User: The target is a plasmid stabilization protein from Aquimarina, or possibly one domain of it, and the binder is an antibody Fv.

Target: MVLKTALQFAKDFKSIKDVSLRHKVKHVLESLKTAKSVNDVPHFKKINGNDKAYKMGIGFYYLVGIITSEQEITLMRLLHRDQVLQVIKNT

Starting design: VH: DVQLVESGGGLVQPGGSRKLSCSASGFTVGNYYMHWVRQAPEKGLEWVAYIEEEPGDGYYADTVKGRFTISRDDPKNTLFLQMTSLRSEDTAMYYCVRLAPPGSPRASIFWGQGTTLTVSS VL: DIVMTQATSSVPVTPGESVSISCRSSKSLLLSFGINTLYWFLQRPGQSPQLLIYRASNRDSGVPDRFSGSGSGTAFTLTISRLEAEDVGVYYCMQMVQPPVTFGAGTKLELK

Here is the predicted structure of the unmutated complex.
């Protein structure tokens, strides 16, 4: 798959101080790159009310992405579960 | 109404096995992060495991990794903790705990009443 | 692992007084948007834990306003003003920044 990252995702990722979480996120990114389609990543679920937006839980964080085709995803945010309400208000 | 009822505790010999159950009502367990937290007699709280939302993976504390397995049966709306190679240090009250979904306006955390496991000769 | 420290294990109290309970973490619990992932629970004798404060300073539904949480980063305080007899029990702080979820050892409030 084609994997792109938004500027805010890069900032979100750089703010993570937990080394284990950074390793898990990197592993998920590699899995997305090697997957044939978004449907081959079973932990990635659609966000209700948006047919192009997906989320995936990694520990206490959520990886949020936009699917532009079956073979292209743009990672938008990496947010702690306690931060998600703030993001919902801003979108 | 939300309700969590743990069962399956009791007395077990060291090296034995036991499966704890948590029956849930008022919500669907597969839509929540579900946790097991334990409390040894007259001690503090210790997190044991959690399972992600369906189809979700289980995650474990180092003290139980390789010995305990968290799982659920979605048709029965029940969370499980399968325990093997039990030690005296596993003696505790075991609580089933539900976390609110992300983005919830409340960070509600709901606890069951607990079930007691005693590992003793 | 993030270590949660409650330096005081027991506090004798009298109804009507104000009491503060401290909790410190070995790593910052502060996330962006000013969010601290610190939780306070009360465990009354013979009962399951009950959530009091979420995200350091927010009272859970039905929690009296005599309970307040403060602090940020690595240092947090739970304050109980005009303490009532029903407020006795063990108070735990908890972090949910990263697995494993960790708790302080607890601070017991006991009537004098």
């Amino acid at each position: 798959m084609v994997l792109k990252t938004a500027l805010q995702f890069a900032k979100d990722f750089k703010s993570i101080k937990d080394v284990s979480l950074r390793h898990k996120v990197k592993h998920v990114l590699e899995s997305l790159k090697t997957a044939k389609s978004v449907n081959d990543v079973p932990h990635f679920k659609k966000i209700n009310g948006n047919d192009k937006a997906y989320k995936m839980g990694i520990g206490f964080y959520y990886l949020v992405g936009i699917i532009t085709s079956e073979q292209e995803i743009t990672l938008m945010r990496l947010l702690h579960r306690d931060q998600v309400l703030q993001v919902i208000k801003n979108t | 109404d939300v309700q969590l009822v743990e069962s399956g505790g009791g007395l077990v010999q060291p090296g034995g096995s036991r499966k704890l159950s948590c029956s849930a009502s008022g919500f669907t367990v597969g839509n929540y992060y579900m946790h097991w937290v334990r409390q040894a007699p007259e001690k503090g709280l210790e997190w044991v495991a959690y399972i992600e939302e369906e189809p979700g993976d289980g995650y474990y504390a180092d003290t139980v990794k390789g010995r305990f397995t968290i799982s659920r049966d979605d048709p029965k709306n029940t969370l499980f903790l399968q325990m093997t190679s039990l030690r005296s240090e596993d003696t505790a009250m075991y609580y089933c705990v539900r976390l609110a979904p992300p983005g919830s306006p409340r960070a509600s955390i709901f606890w069951g009443q607990g079930t007691t496991l005693t590992v003793s000769s | 692992d993030i270590v949660m420290t409650q330096a005081t294990s027991s506090v004798p109290v009298t109804p009507g007084e104000s009491v503060s309970i401290s909790c410190r973490s070995s790593k910052s619990l502060l996330l962006s948007f000013g969010i601290n992932t610190l939780y306070w629970f009360l465990q009354r004798p013979g009962q399951s834990p009950q959530l009091l404060i979420y995200r350091a300073s927010n009272r859970d539904s039905g929690v009296p306003d005599r309970f307040s949480g403060s602090g940020s980063g690595t240092a947090f305080t739970l304050t109980i003003s005009r303490l009532e007899a029903e407020d006795v029990g063990v108070y735990y702080c908890m972090q949910m920044v990263q697995p494993p979820v960790t708790f302080g050892a607890g601070t017991k409030l006991e009537l004098k």

How does the binder sit?

Reply: Every structure and binding outcome here is a computed prediction, with nothing measured. Numbering runs sequentially along each chain. Binder residues carry VH or VL, and unprefixed residues are the target's.

The Fv covers two main patches. On a target loop, F60 is surrounded by VH Y50, VL M96, VL P99 and VL V101, while VH Y33 hydrogen-bonds to the G59 backbone. The other patch runs from H80 into a helix. There D82 takes a hydrogen bond from VL Y39 and a salt bridge from VL R55, CDR-L1 lies along the helix, and CDR-H3 meets R81. Off to one side, CDR-H2 reaches H43, K45 and K55.

User: What does VL S32K do in CDR-L1?

Reply: It ranks about level with the start, which remains the current lead. The serine hydrogen-bonds to Q83, while the lysine holds Q83 through a backbone hydrogen bond and forms a salt bridge with D12. Elsewhere VH E52 gains a bond to the G59 backbone, but VH E53 loses K55 and VL Q98 loses D18, so the gains may be offset.

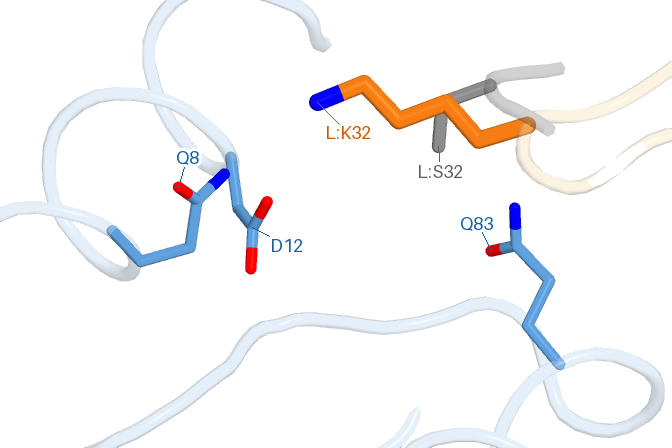
VL S32K with target Q8, D12 and Q83, showing the old side chain in gray, the new one in orange and target residues in blue. These views use one predicted model apiece and draw its polar contacts as dashes; a bond that most other predictions lack is treated as absent in the text.

User: And VL Q98W, in CDR-L3?

Reply: The ranking hardly moves, so the change is dropped. Glutamine rests against D18 alone, whereas tryptophan also spreads over S20, L21, K24, I58 and G59. The contacts don't explain why that larger footprint brings no predicted benefit.

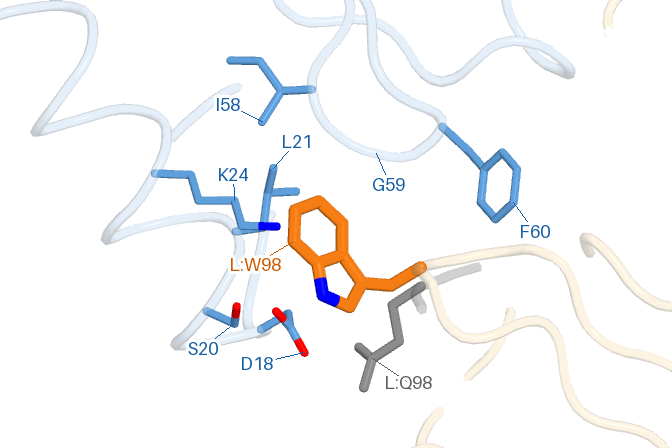
VL Q98W with target D18, S20, L21, K24, I58, G59 and F60.

User: What about VL M96Q together with VL Q98E?

Reply: The pair ranks lower and is discarded. VL M96 normally lies against F60 and bonds to H80 through its backbone, but this variant has no reliable placement on the target. A polar amide beside F60 could be unfavorable, as could an acid beside D18, and the step cannot separate them.

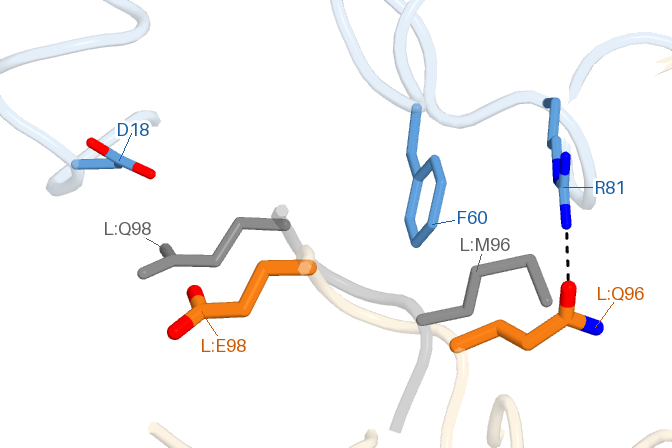
VL M96Q and VL Q98E with target D18, F60 and R81.

User: How does VL S32T compare?

Reply: It ties, roughly, and the start stays in front. Threonine keeps a hydroxyl and the hydrogen bond to Q83, and its extra methyl appears to add nothing.

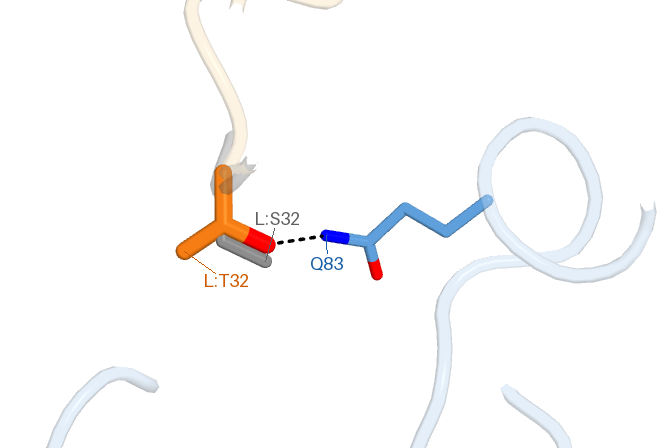
VL S32T with target Q83.

User: What happens with VL T37S, further along CDR-L1?

Reply: This ranks higher and becomes the current lead. Threonine sits against H80 and D82, while serine hydrogen-bonds to D82. Removing the methyl plausibly lets the hydroxyl turn toward the aspartate. The gain comes despite losing the VL S32 bond to Q83 and the VL Q98 contact with D18.

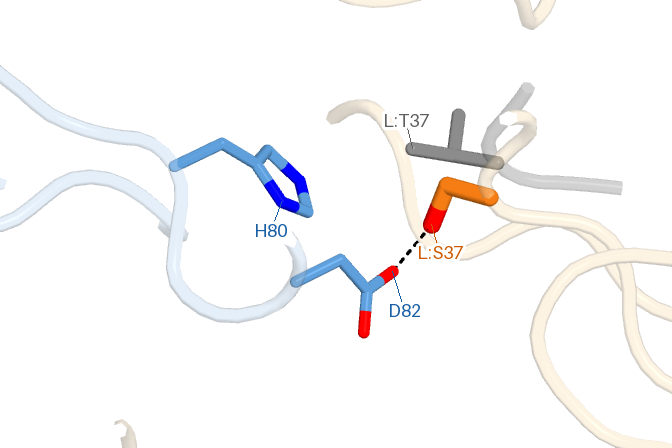
VL T37S with target H80 and D82.

User: And VL I35Y, in the same loop?

Reply: It ranks far lower, so isoleucine stays. In the current lead that side chain nestles against D82 and Q86, and with tyrosine the complex cannot be modelled with confidence. The long, rigid ring may not fit so close to the helix.

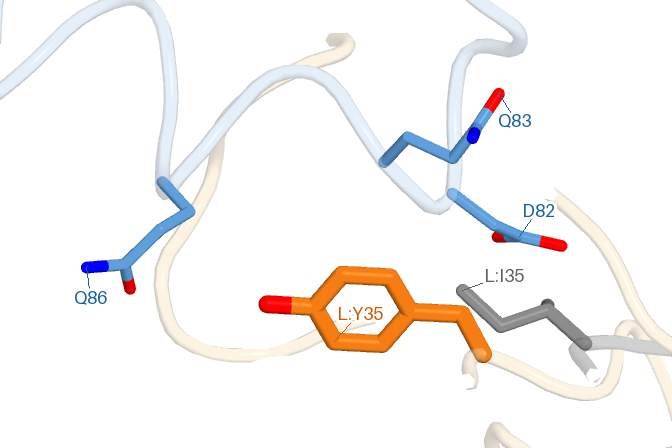
VL I35Y with target D82, Q83 and Q86.

User: How does VL P99F fare in CDR-L3?

Reply: Lower than the current lead, and it is set aside. Phenylalanine keeps proline's contact with F60 and adds G59. Around it, the bond to the G59 backbone passes from VH Y33 to VH Y50 and VH Y59, and VL V97 loses its backbone bond to H80. This suggests that the ring shifts the fit unfavorably.

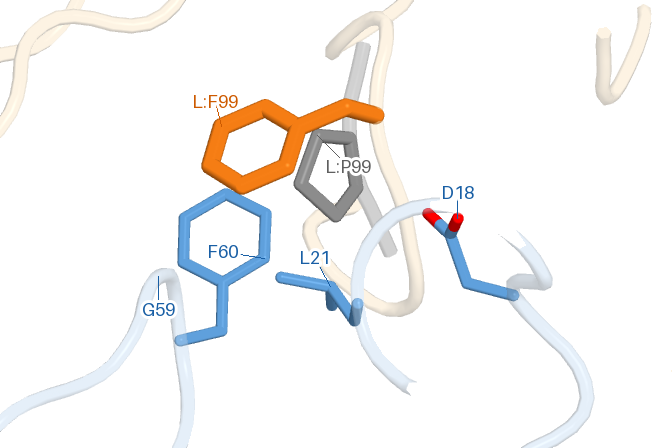
VL P99F with target D18, L21, G59 and F60, the old binder laid onto the new pose.

User: What does VL S37N give?

Reply: A design that ranks lower, so serine is retained. Asparagine could in principle replace serine's hydrogen bond to D82, but no dependable pose emerges. Its greater size is a possible cause.

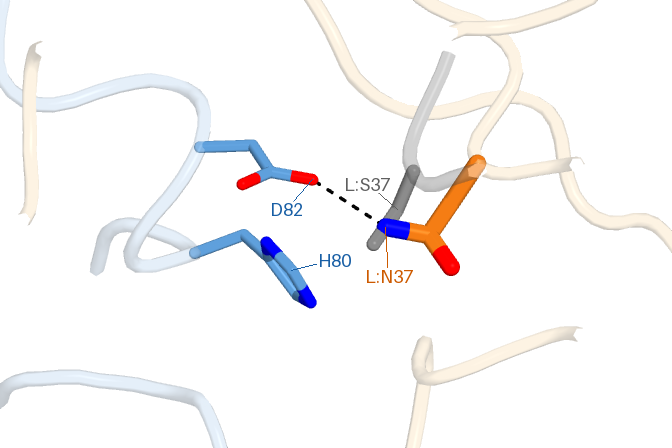
VL S37N with target H80 and D82.

User: And VL S37M?

Reply: Methionine also ranks lower and is dropped, with its placement uncertain. It is long and has no hydroxyl to offer D82. Since serine outranks threonine, asparagine and methionine, this spot seems to need a very small hydrogen-bond donor.

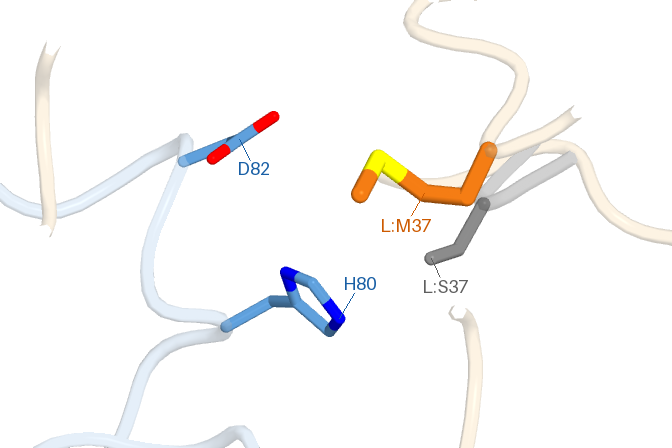
VL S37M with target H80 and D82.

User: What if VH Y50A, in CDR-H2, comes with VL M96Q?

Reply: Together they rank lower, and neither is kept. Alanine gives up the tyrosine's contact with F60. The glutamine preserves methionine's contacts with F60 and H80 and adds a hydrogen bond to D82. VH A100 and VH P102 lose R81, although VH Y33 picks it up. Removing a ring beside F60 is a plausible cost, but neither change is tested alone.

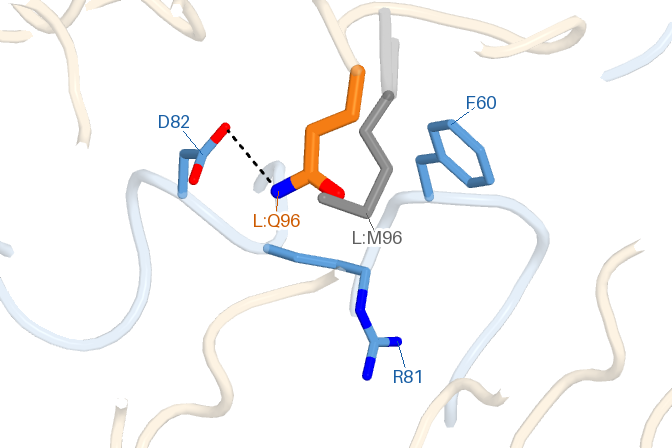
VL M96Q with target F60, R81 and D82.

User: What about VL Y39F, in CDR-L1?

Reply: It ranks lower, leaving the current lead in place. The change removes only the hydroxyl that bonds to D82, yet the binder no longer docks convincingly. That hydrogen bond is probably an important anchor.

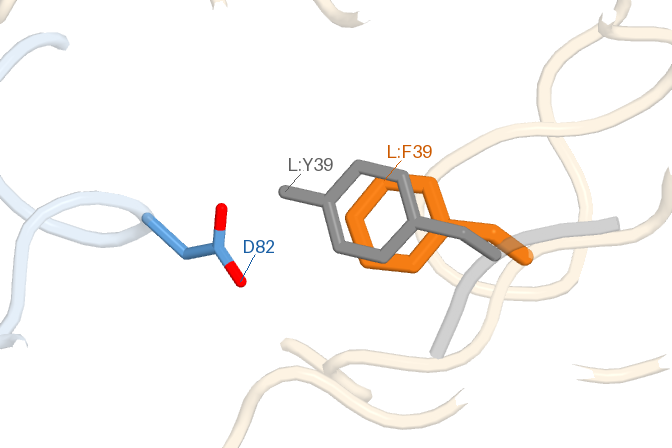
VL Y39F with target D82.

User: Does VL V97Q, in CDR-L3, change anything?

Reply: The rank is essentially unchanged, and valine stays. Both residues bond to H80 through their own backbone, an interaction that needs no particular side chain.

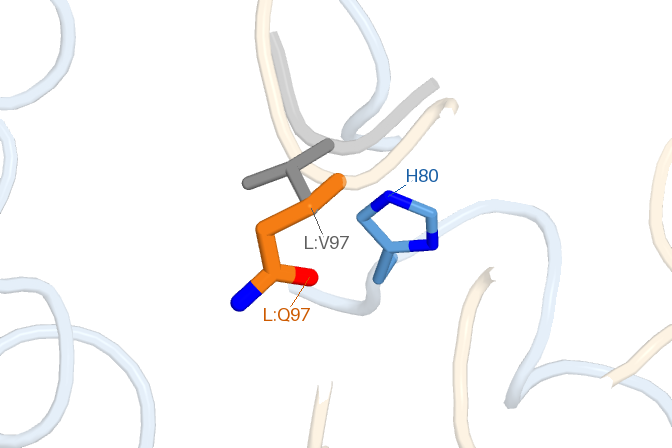
VL V97Q with target H80.

User: How about VH G30L, in CDR-H1, with VL Y39T?

Reply: That combination ranks lower and is not adopted. The glycine only grazes K45, and leucine finds no lasting contact. Threonine has a hydroxyl but is apparently too short to reach D82. VH P102 also loses R81 and V84, and VL F33 loses V87. The missing D82 bond fits the VL Y39F result, though the leucine may contribute.

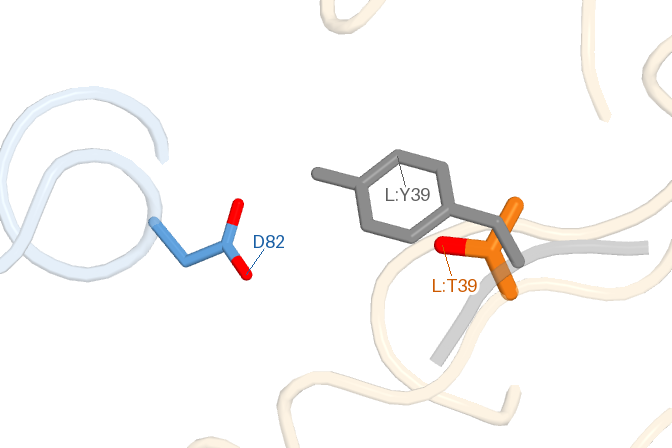
VL Y39T with target D82.

User: And VH G103V, in CDR-H3?

Reply: It ranks on a par with the current lead and is not carried forward. Glycine lightly brushes R81, V84 and L85, while valine settles against I47, and VH Y59 gains a hydrogen bond to K24. There seems to be room for a side chain here, but little reward.

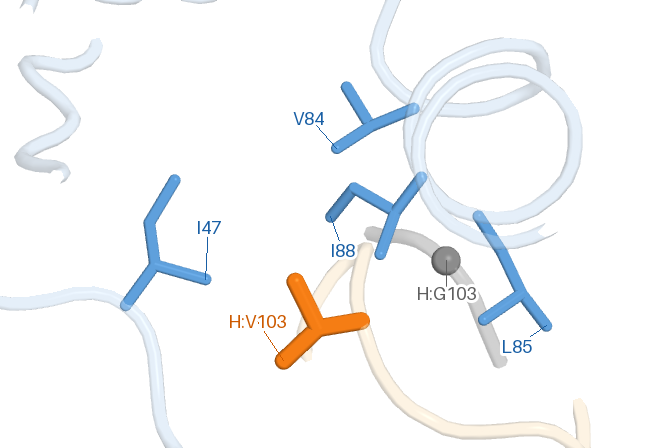
VH G103V with target I47, V84, L85 and I88.

User: What comes of VH E52Q, in CDR-H2, with VL P99E?

Reply: The pair ranks higher, and both changes enter the current lead. VH E52 only skims G57 and G59, whereas glutamine hydrogen-bonds to the G57 backbone. An amide can donate to a backbone carbonyl, which a charged glutamate cannot. VL E99 keeps proline's contact with F60, and VL Q98 regains D18. The new bond may help, but the credit cannot be divided between the changes.

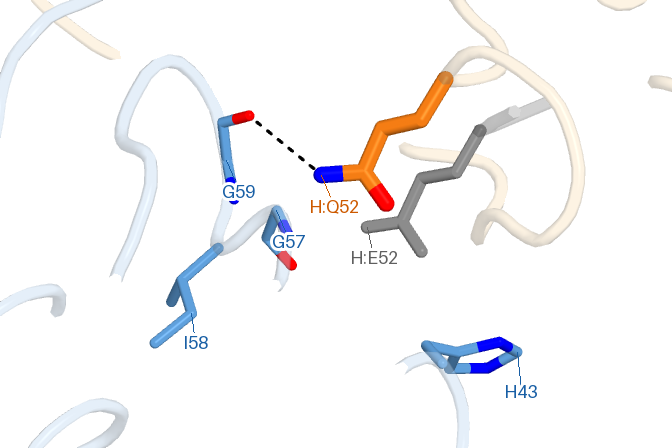
VH E52Q with target H43, G57, I58 and G59.

User: What does VL V97L do?

Reply: Leucine ranks higher, making this the current lead. By now the valine has only faint contact with F60, Y61 and H80, and with leucine the backbone bond to H80 is back. VL F33 gains N90, while VL L31 loses Q83. Leucine may seat the loop better, but valine and glutamine make the same bond in earlier designs, so the contacts explain the gain only partly.

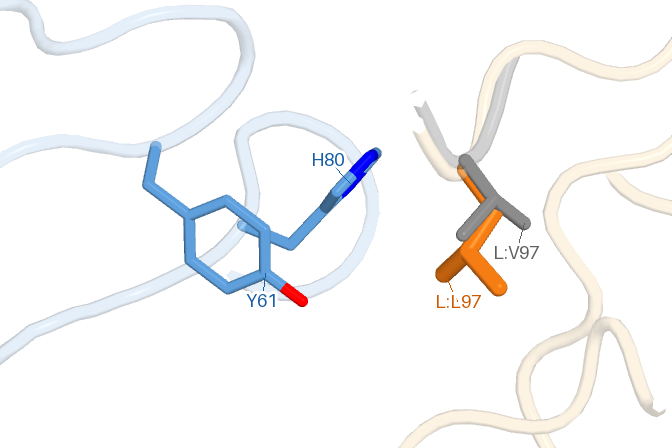
VL V97L with target Y61 and H80.

User: And VH E53D, in CDR-H2?

Reply: The shorter acid ranks lower, so glutamate stays. VH E53 lies against Y62 and hydrogen-bonds to it. Aspartate instead forms a salt bridge with K45, as does VH E54, and VH P102 loses V84. Reaching Y62 appears to be worth more than the extra charge pairs.

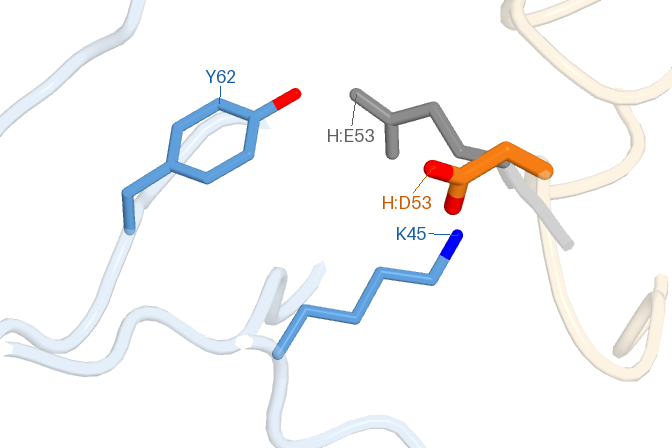
VH E53D with target K45 and Y62.

User: How does VL Y39W do?

Reply: It ranks lower and is left out. Tyrosine both leans on D82 and hydrogen-bonds to it, while tryptophan hardly reaches it. VH Y33 gains Y62, and VH Y50 and VH Y59 gain G59, but VH P102 loses V84 and VL E99 loses a salt bridge it has with K24 in the current lead. The indole probably cannot put its donor where tyrosine puts its hydroxyl.

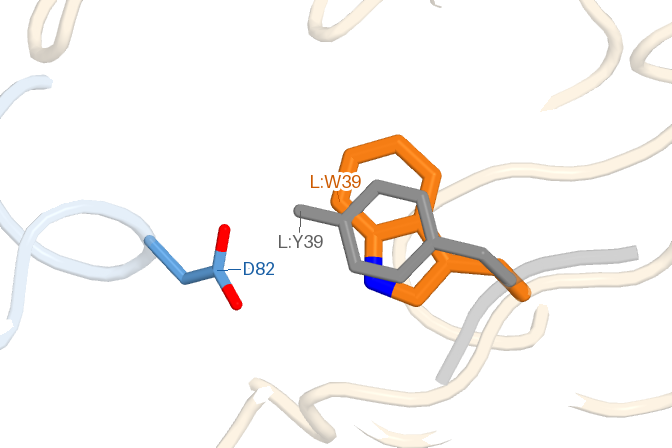
VL Y39W with target D82.

User: Which design comes out best overall?

Reply: The one carrying VH E52Q, VL T37S, VL V97L and VL P99E. It ranks far higher than the start, and its interface is predicted with confidence.

Final design: VH: DVQLVESGGGLVQPGGSRKLSCSASGFTVGNYYMHWVRQAPEKGLEWVAYIQEEPGDGYYADTVKGRFTISRDDPKNTLFLQMTSLRSEDTAMYYCVRLAPPGSPRASIFWGQGTTLTVSS VL: DIVMTQATSSVPVTPGESVSISCRSSKSLLLSFGINSLYWFLQRPGQSPQLLIYRASNRDSGVPDRFSGSGSGTAFTLTISRLEAEDVGVYYCMQMLQEPVTFGAGTKLELK

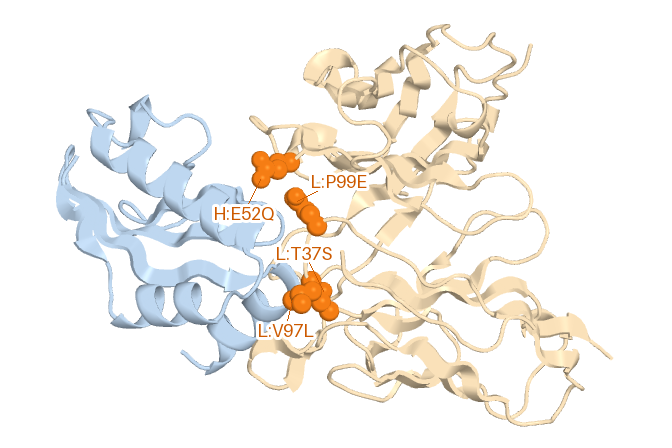
The whole final complex, with the target in pale blue, the binder in pale orange and the side chains that differ from the start as orange spheres.

User: What does this target want from a binder?

Reply: The predictions favor well-placed polar partners around D82: a small hydroxyl at VL 37, tyrosine at VL 39 and the salt bridge from VL R55. Beside them, compact VL I35 suits the helix, and VL F33 covers Q86, V87 and N90.

F60 is enclosed by largely aromatic and nonpolar residues, including VH Y33, VH H35, VH Y50, VL M96 and VL V101. At that patch's edge, the predictions favor an amide at VH 52 for the G57 backbone together with glutamate at VL 99 near K24. They also favor leucine at VL 97, whose backbone holds H80, and an acid long enough to reach Y62 at VH 53. VH A100 and VH P102 hold R81 throughout the modelled final interface's CDR-H3 contact, though neither is varied.

The changes to avoid are larger residues at VL 37, tyrosine at VL 35, phenylalanine at VL 99 and anything that breaks the VL Y39 bond to D82. Extra contacts from VL 32, VL 98 or VH 103 bring no clear gain in predicted binding.